Worked problems in binder design against a formyl transferase N-terminal domain-containing protein

The target is a formyl transferase N-terminal domain-containing protein from an unclassified member of the Porticoccaceae.

Target sequence: MRIILLANRDLPSHLALSHLVRQLGGHELSIFISEKVGSDYRLPSPLMALQSFELELLQDGRASFEQLAKTAGGSLQGFVDIDNKVNGKAGIERIKVSQPDLIISVRFGLIIGQDIINIPRYGVINLHSGVLPNYRGVMATFRAMLNGDADIGSTLHFIQDSGIDTGDTISVATIPLESQSSYLFNVLSLYGGGVKQIVNAVRSYSDSTTLRSYPQRGTPGYFTFPSLTELNRFSDQGHKLFDPQERAKINRLYT

Starting design, a minibinder: METKNEKYLKKLQKKAAKAVDKKKDADLAFELSKFYDFVEQFEDAFGDDEDIDVKELKKKLKKMLKQMNFDVDKLFKLIKKA

Backbone model:
């Protein structure tokens, strides 16, 4: 199949792409990355510190996003040169050039409109780092930790319209929450099961033209980036957003 | 050619940016900047939709903001003052 991978310039996306490029090597892959334009986003200091640590880890002897795209047989693509206007004429045409059978989204930072959703014959699937519908939105693993959940999970689901994390569920993978580990390690740990869900879905299309799914069931929860008050409560509960001593076990997630 | 929908959304973004610059409360400034970023993405996805008028566009925007757990009434009051 011809597959577009949509991701973001961040560490969890990099981990997912590192595995997907290897495990989907029998397919024609095209990699597109979202990233912020400008610096007007006002992150609270703890989230800025987390972002800085993720950037350190991205630069720590790993293949770059550009090298991952090269390994996949192409070059890294994005939308910064068109001011992140992915749904404009130029953005749509750029996606159409790949002639995708399937679009797979992992942490993609731009809203994709119906004109893009309609391009691939098998549609668009998204891997969300949270159990749906309970943890729609951002930093679902942070919310699970703050709530004291025993398990965390990832959800593979369709993007059927521009709703936030609302499309039909394909699969869910759960693992025990490591309460003594940071938010960053816990969210990164989801990608073993997350990538497996994606690989299984792609394999199912190779064997069949359909992929089983079902409507999301349960009480929806929607979350934005945490406020400073919520970040302070997280810390007061004894949690950490990241821990530099976790480098070695984070590195092992890449193997 | 810029549509009435695009003009409305760009004006909303400009007012949101002004509101962020005026706020010293870090949580409120962060909330307004998240709103600004969302409106920018919303404009890209829906700003040139010829099938809806500005009234329908505002309704869609407010619905999606509520789904994202924004305090829509508070945000629009703050932006109106800017």
């Amino acid at each position: 199949m011809r597959i577009i991978l949509l991701a973001n310039r961040d560490l969890p996306s990099h981990l997912a792409l590192s595995h997907l490029v290897r495990q989907l090597g029998g397919h024609e892959l095209s990699i597109f990355i979202s990233e912020k334009v400008g610096s007007d986003y006002r992150l609270p200091s703890p989230l800025m510190a987390l972002q800085s640590f993720e950037l350190e880890l991205l630069q720590d002897g790993r293949a770059s996003f550009e090298q991952l795209a090269k390994t996949a047989g192409g070059s890294l693509q994005g939308f910064v040169d068109i001011d992140n206007k992915v749904n404009g004429k130029a953005g749509i045409e750029r996606i159409k050039v790949s002639q995708p059978d399937l679009i797979i989204s992992v942490r993609f930072g731009l809203i994709i409109g119906q004109d893009i959703i309609n391009i691939p014959r098998y549609g668009v699937i998204n891997l969300h780092s949270g159990v749906l519908p309970n943890y729609r939105g951002v930093m679902a693993t942070f919310r699970a930790m703050l709530n004291g959940d025993a398990d965390i999970g990832s959800t593979l689901h369709f993007i059927q319209d521009s709703g936030i994390d609302t499309g039909d569920t394909i699969s869910v993978a759960t693992i025990p929450l490591e309460s003594q580990s940071s938010y960053l390690f816990n969210v990164l740990s989801l990608y073993g099961g997350g990538v497996k869900q994606i690989v299984n879905a792609v394999r199912s299309y190779s064997d069949s033209t359909t992929l089983r799914s079902y409507p999301q069931r349960g009480t929806p929860g929607y979350f934005t980036f945490p406020s400073l008050t919520e970040l302070n409560r997280f810390s007061d509960q004894g949690h950490k957003l990241f821990d530099p001593q976790e480098r070695a076990k984070i590195n092992r997630l890449y193997t | 050619m810029e549509t009435k929908n695009e003009k409305y959304l760009k004006k909303l973004q400009k007012k949101a940016a002004k509101a962020v610059d005026k706020k010293k409360d870090a949580d409120l400034a962060f909330e307004l900047s998240k709103f600004y970023d969302f409106v920018e993405q919303f404009e890209d996805a829906f700003g040139d939709d010829e099938d809806i008028d500005v009234k329908e566009l505002k309704k869609k925007l407010k619905k999606m903001l509520k789904q994202m757990n924004f305090d829509v009434d508070k945000l629009f009051k703050l932006i109106k003052k800017a």

None of these binders has been made or tested in a laboratory; their structures and their effects on binding are all computed.

Problem 1. The reference is, to begin with, the starting design. The variant p.Phe42Leu/p.Glu43Ala alters two neighbors on the binder's second helix. Phe42 only grazes the target's Ile111, while Glu43 forms a salt bridge with the target's Lys85. What happens to binding?

Solution. The variant is predicted to bind worse, and the reference stays. Neither new side chain keeps a steady target contact. Alanine has no charge to offer Lys85, which probably contributes, though the two changes are not separated.

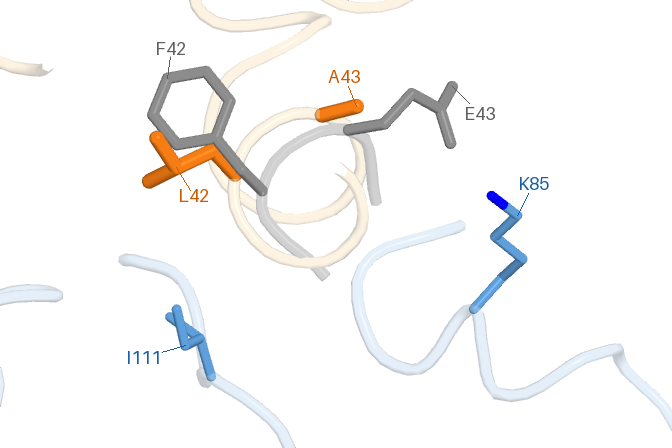
Close-up of p.Phe42Leu/p.Glu43Ala with the target's Lys85 and Ile111; the old side chains are gray, the new ones orange and the target's residues blue. The close-ups each come from a single predicted structure, whose polar contacts are dashed; the text goes by what most predictions agree on, which may be fewer bonds.

Problem 2. Consider p.Phe30Asp/p.Asn69Arg. Phe30, on the second helix, lies against the target's Tyr41, Arg42, Leu43, Pro44, Leu47 and Phe225. Asn69, in the loop after the third helix, touches the target's Tyr222. Does the pair help?

Solution. No: the calculation strongly disfavors it, and the reference is unchanged. The model settles on no reliable placement, so new contacts cannot be read. A charged aspartate is probably a poor replacement for phenylalanine among largely nonpolar neighbors, but the arginine may share the blame.

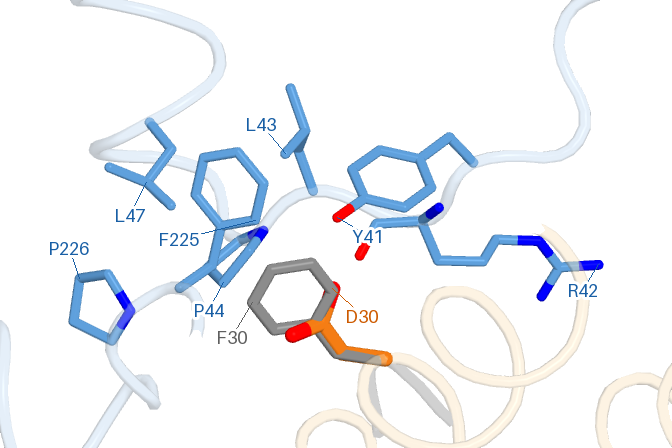
Close-up of p.Phe30Asp, laid onto the earlier design's pose, with the target's Tyr41, Arg42, Leu43, Pro44, Leu47, Phe225 and Pro226.

Problem 3. The variant p.Asp27Phe/p.Asp44Gln changes both ends of the second helix's contact surface. Asp27 hydrogen-bonds to the target's Leu228 backbone and to Thr229. Asp44 lies against the target's Lys85 and Asn87, with hydrogen bonds to Asn87 and to the backbone of Val86 and Asn87. Are the new side chains an improvement?

Solution. Computed binding goes down, so neither change is kept. Phe27 contacts the target's Pro44, Ser227 and Leu228; Gln44 retains a bond to Asn87 and gains one to the Ile111 backbone. The binder also shifts. Losing aspartate's bonds to the Leu228 and Val86 backbones may outweigh these gains.

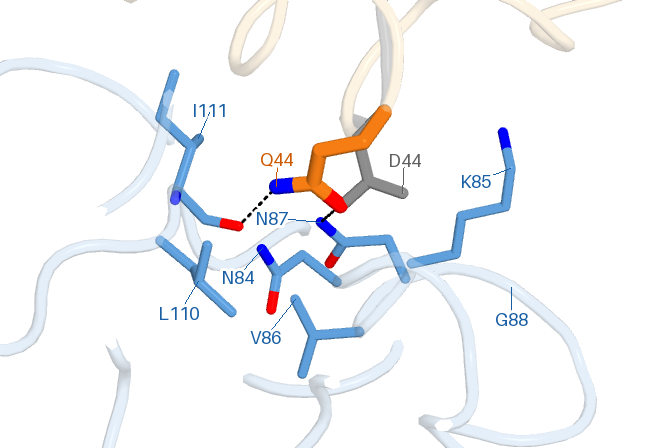
Close-up of p.Asp44Gln with the target's Asn84, Lys85, Val86, Asn87, Gly88, Leu110 and Ile111.

Problem 4. Next comes p.Phe30Leu/p.Lys34Glu, one helical turn apart. Phe30 has the broad contacts described above. Lys34 touches the target's Tyr41, Thr224 and Phe225, with hydrogen bonds to Thr224 and the Phe225 backbone. How does the pair fare?

Solution. It is superior by the score and becomes the new reference. Leu30 keeps the target's Pro44 and Phe225; Glu34 keeps all three neighbors and the bond to the Phe225 backbone, but not the one to Thr224. Contacts are fewer overall, so they do not explain the gain, nor show which change brings it.

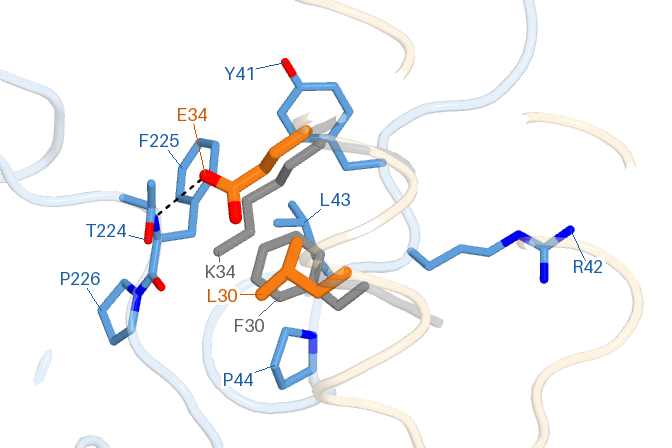
Close-up of p.Phe30Leu/p.Lys34Glu with the target's Tyr41, Arg42, Leu43, Pro44, Thr224, Phe225 and Pro226.

Problem 5. The single change p.Lys23Ala falls in the loop between the first and second helices, where Lys23 has no steady target contact. Can it matter?

Solution. It can: the variant is predicted to bind better, and Ala23 is carried forward. Alanine makes no steady contact either. Elsewhere, Leu30 exchanges the target's Pro44 for Arg42, and Ser33 now hydrogen-bonds to the Arg42 backbone. Why a change at position 23 should do this is not evident from the contacts.

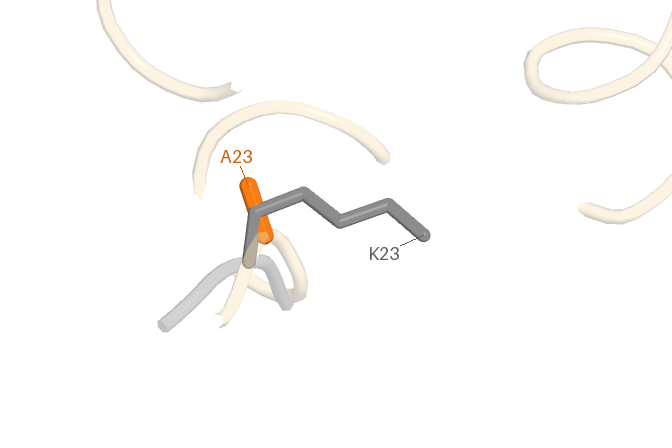
Close-up of p.Lys23Ala, with no target residue near enough to be drawn.

Problem 6. In p.Val20Thr/p.Leu30Asp, Val20 on the first helix touches the target's Arg42, and Leu30 touches the target's Arg42, Leu43 and Phe225. What do two more polar side chains do?

Solution. They are predicted to destabilize the complex badly, and the reference stands. Thr20 has no steady contact, Asp30 merely brushes the target's Ser227 and Leu228, and the binder shifts. As with the earlier aspartate at position 30, charge probably suits this greasy contact poorly, although Thr20 is not tested alone.

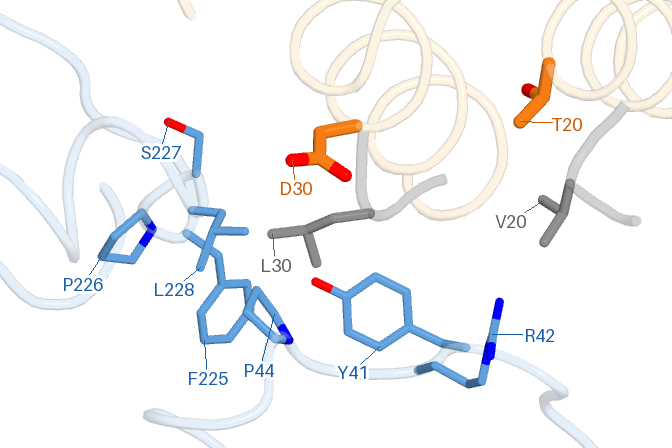
Close-up of p.Val20Thr/p.Leu30Asp with the target's Tyr41, Arg42, Pro44, Phe225, Pro226, Ser227 and Leu228.

Problem 7. The variant p.Asp27His/p.Phe38Ile replaces Asp27, which contacts the target's Ser227 and Leu228 and hydrogen-bonds to the Leu228 backbone, and Phe38, which lies on the target's Ile111. Is either aromatic exchange worthwhile?

Solution. Together they are far inferior by the score and are dropped. His27 keeps Ser227 but loses Leu228 and its bond; Ile38 hardly reaches Ile111. Losing that hydrogen bond is a likely cost, but the pair leaves the shares unresolved.

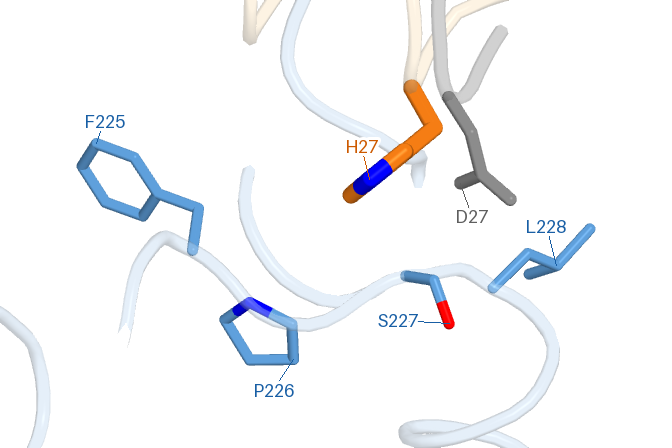
Close-up of p.Asp27His with the target's Phe225, Pro226, Ser227 and Leu228.

Problem 8. Now take p.Asp44Thr/p.Ala45Thr. Asp44 still has its contacts with the target's Lys85 and Asn87 and its bonds to Val86 and Asn87; Ala45 lightly meets the target's Asn87 and Ile111. Can two threonines serve instead?

Solution. Computed binding drops sharply, and the reference is retained. Thr44 touches only Lys85, while Thr45 hydrogen-bonds to Asn87 and rests on Ile111. Uncharged threonine probably cannot replace Asp44 beside a lysine, though Thr45 could also contribute.

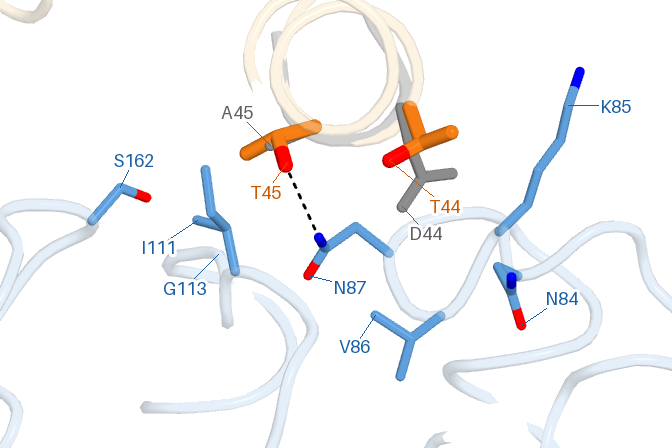
Close-up of p.Asp44Thr/p.Ala45Thr with the target's Asn84, Lys85, Val86, Asn87, Ile111, Gly113 and Ser162.

Problem 9. The variant p.Phe42Asn/p.Glu43Asp returns to the neighbors from the first problem: Phe42, with its faint touch on the target's Ile111, and Glu43, salt-bridged to the target's Lys85. Asp43 keeps the negative charge. Is that enough?

Solution. It is not; the pair is heavily disfavored by the calculation and goes no further. With no trustworthy placement, its contacts stay unknown. Asparagine is much more polar than phenylalanine and aspartate is shorter than glutamate; either could be responsible.

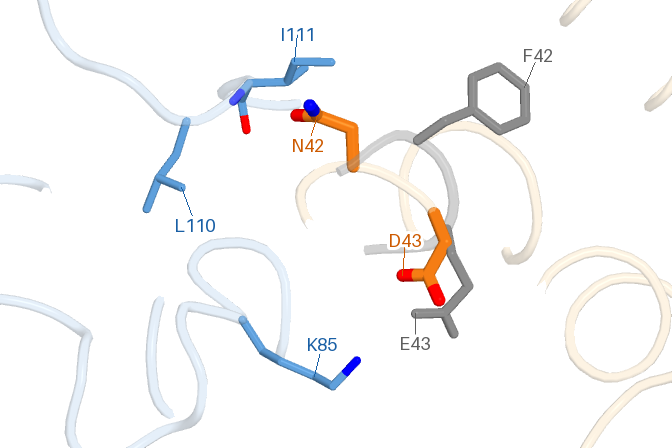
Close-up of p.Phe42Asn/p.Glu43Asp, laid onto the earlier design's pose, with the target's Lys85, Leu110 and Ile111.

Problem 10. In p.Asp27Gln/p.Asp37Glu, Asp27 has its usual contacts with the target's Ser227 and Leu228, and Asp37 touches and hydrogen-bonds to the target's Tyr41. Does longer mean better?

Solution. The variant is predicted to bind far worse, leaving the reference in place. Glu37 actually gains a salt bridge with the target's Lys36 and a hydrogen bond to Ser39. Gln27 keeps only Ser227, so the missing bond to Leu228 is the likelier problem, though this pair cannot prove it.

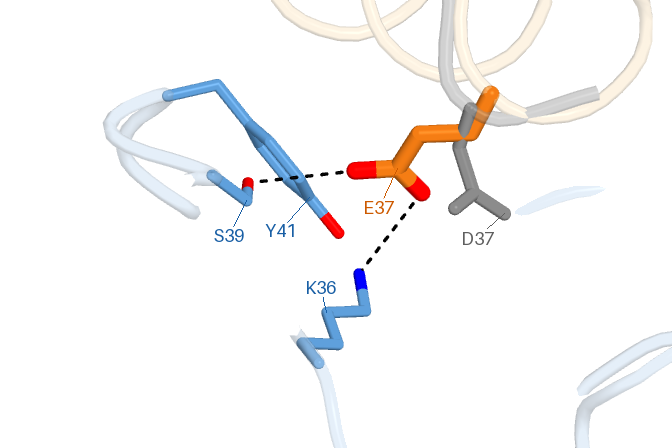
Close-up of p.Asp37Glu with the target's Lys36, Ser39 and Tyr41.

Problem 11. Consider p.Gln41Lys/p.Ala45Leu. Gln41 touches the target's Leu110 and Ile111 and hydrogen-bonds to the backbone of Gly109 and Ile111. Ala45 makes light contact with the target's Asn87 and Ile111. What follows?

Solution. The pair is predicted to stabilize the complex, and both changes enter the reference. Lys41 keeps the Gly109 bond and Ile111; Leu45 now sits firmly on Ile111 and Ser162. The larger nonpolar side chain plausibly helps against Ile111, but the two contributions are not separated.

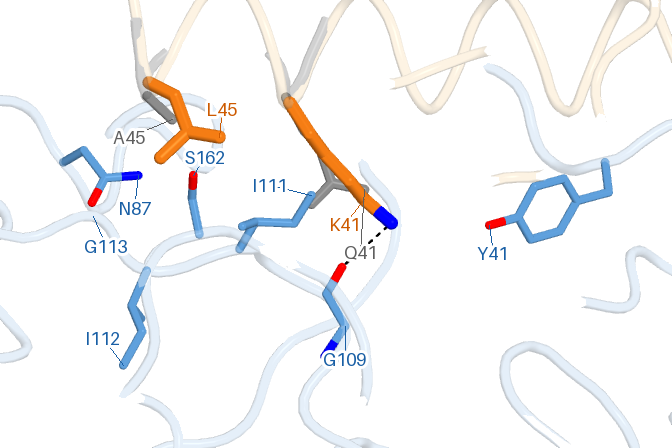
Close-up of p.Gln41Lys/p.Ala45Leu with the target's Tyr41, Asn87, Gly109, Ile111, Ile112, Gly113 and Ser162.

Problem 12. Here p.Asp44Leu stands alone. Asp44 contacts the target's Lys85 and Asn87, with hydrogen bonds to Asn87 and to the backbone of Val86 and Asn87. Would a nonpolar side chain do as well?

Solution. It is inferior by the score, so Asp44 remains. Leu44 touches the target's Asn84 and Lys85 but makes no hydrogen bonds, as expected of a side chain with no polar group; that loss probably accounts for the result.

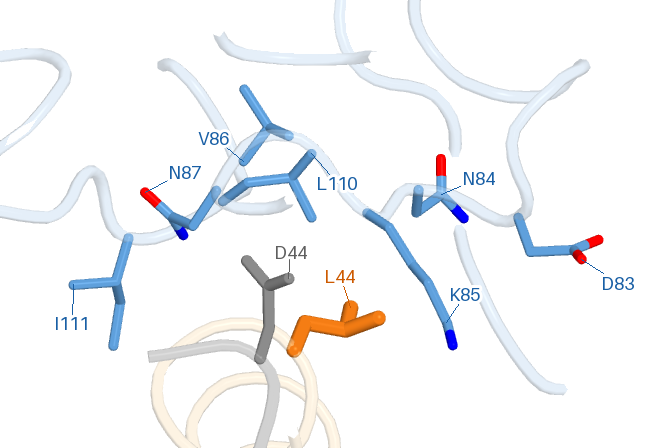
Close-up of p.Asp44Leu with the target's Asp83, Asn84, Lys85, Val86, Asn87, Leu110 and Ile111.

Problem 13. The change p.Ala26Tyr puts a large aromatic near the start of the second helix, where Ala26 just grazes the target's Arg42 and Leu228. Does the added bulk pay?

Solution. Computed binding goes down, and Ala26 stays. Tyr26 lies on Leu228, but Asp21 loses its salt bridge with the target's Arg42, and Leu30 loses Arg42 and Leu43. The bulk probably disturbs its neighbors' contacts.

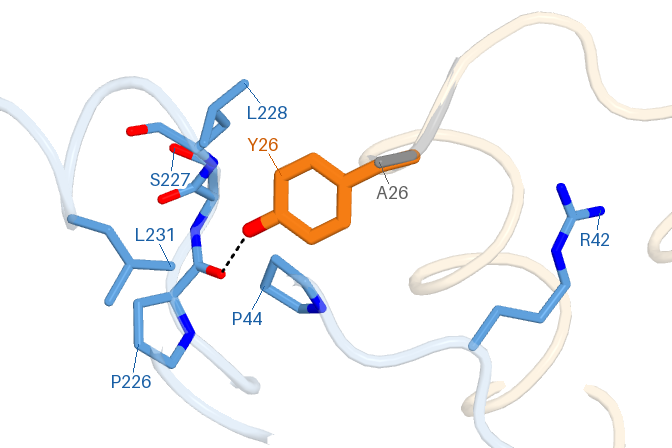
Close-up of p.Ala26Tyr with the target's Arg42, Pro44, Pro226, Ser227, Leu228 and Leu231.

Problem 14. In p.Glu34Met/p.Phe38Ile, Glu34 touches the target's Tyr41, Thr224 and Phe225 and hydrogen-bonds to the Phe225 backbone; Phe38 lies on the target's Ile111. What does the exchange do?

Solution. It is predicted to bind worse and is set aside. Met34 keeps the three neighbors without the hydrogen bond, and Ile38 has no steady contact. The smaller, nonaromatic Ile38 and the lost bond are both plausible causes.

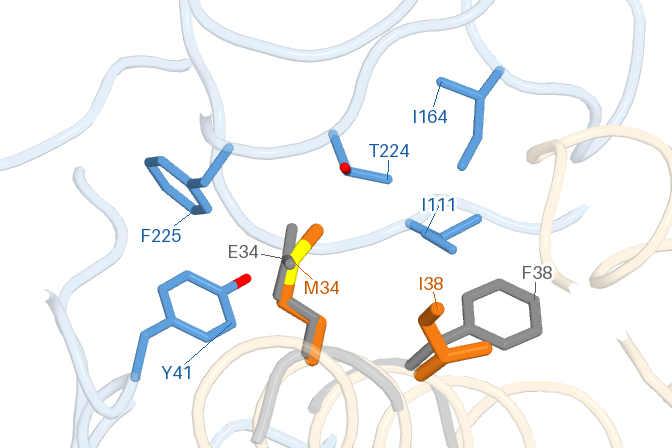
Close-up of p.Glu34Met/p.Phe38Ile with the target's Tyr41, Ile111, Ile164, Thr224 and Phe225.

Problem 15. The change p.Asp37Ile removes a charge that forms a salt bridge with the target's Lys36 and a hydrogen bond to Tyr41. How costly is that?

Solution. Hardly at all: computed binding is about level, and the reference keeps Asp37. Ile37 touches the target's Gly38, Asp40 and Tyr41, so nonpolar contact may roughly offset the lost polar ones.

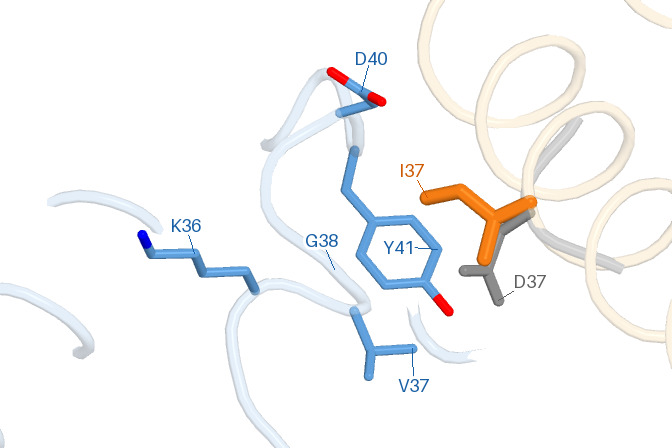
Close-up of p.Asp37Ile with the target's Lys36, Val37, Gly38, Asp40 and Tyr41.

Problem 16. Finally p.Asp27His is examined by itself. Asp27 again contacts the target's Ser227 and Leu228 and bonds to the Leu228 backbone. Is histidine tolerated without a second change?

Solution. It is strongly disfavored by the calculation, and Asp27 remains. His27 keeps Ser227 alone. The lost bond to Leu228, absent in every replacement at this position, is the likeliest reason.

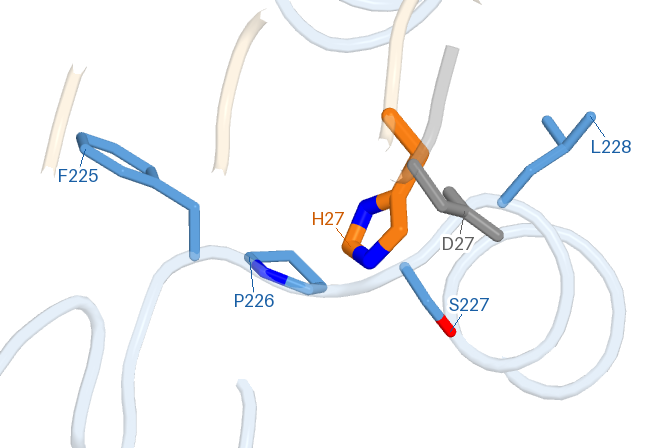
Close-up of p.Asp27His with the target's Phe225, Pro226, Ser227 and Leu228.

The best design overall is therefore the reference from Problem 11, carrying p.Lys23Ala/p.Phe30Leu/p.Lys34Glu/p.Gln41Lys/p.Ala45Leu. It is predicted to bind far better than the starting design.

Final design: METKNEKYLKKLQKKAAKAVDKAKDADLALELSEFYDFVEKFEDLFGDDEDIDVKELKKKLKKMLKQMNFDVDKLFKLIKKA

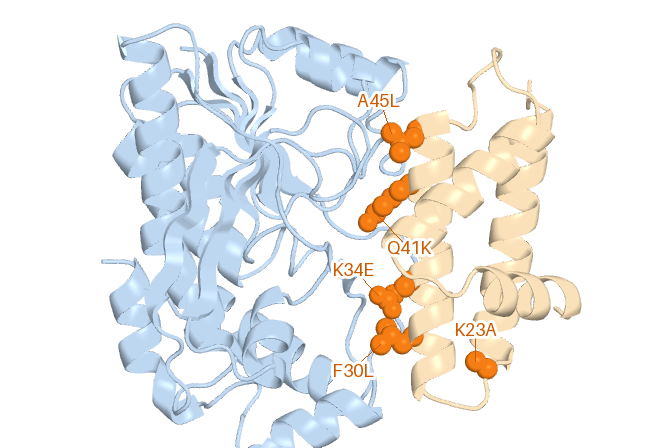
The whole final complex, with the target in pale blue, the binder in pale orange and the side chains that differ from the start as orange spheres.

What does this target want from a binder? The predictions favor a second helix that carries most of the interface. Its clearest demands are aspartates at 27 and 44: the first hydrogen-bonds to the target's Leu228 backbone, the second to Val86 and Asn87 beside Lys85. Single changes at each position lower computed binding, and the paired ones agree. Position 30 appears to need a nonpolar side chain, with leucine in the best design; aspartate there fares very badly both times, though always with a partner change. Leucine at 45 suits the target's Ile111, and Lys41 accompanies it, their effects unseparated. Glu34, Phe38, Phe42 and Glu43 are best kept, on paired evidence only. Position 26 should stay small, whereas 37 accepts aspartate or isoleucine about equally. Alanine at 23 is favored for reasons the contacts do not show. Above all, avoid giving up the aspartates' hydrogen bonds for bulk, or placing a charge at position 30.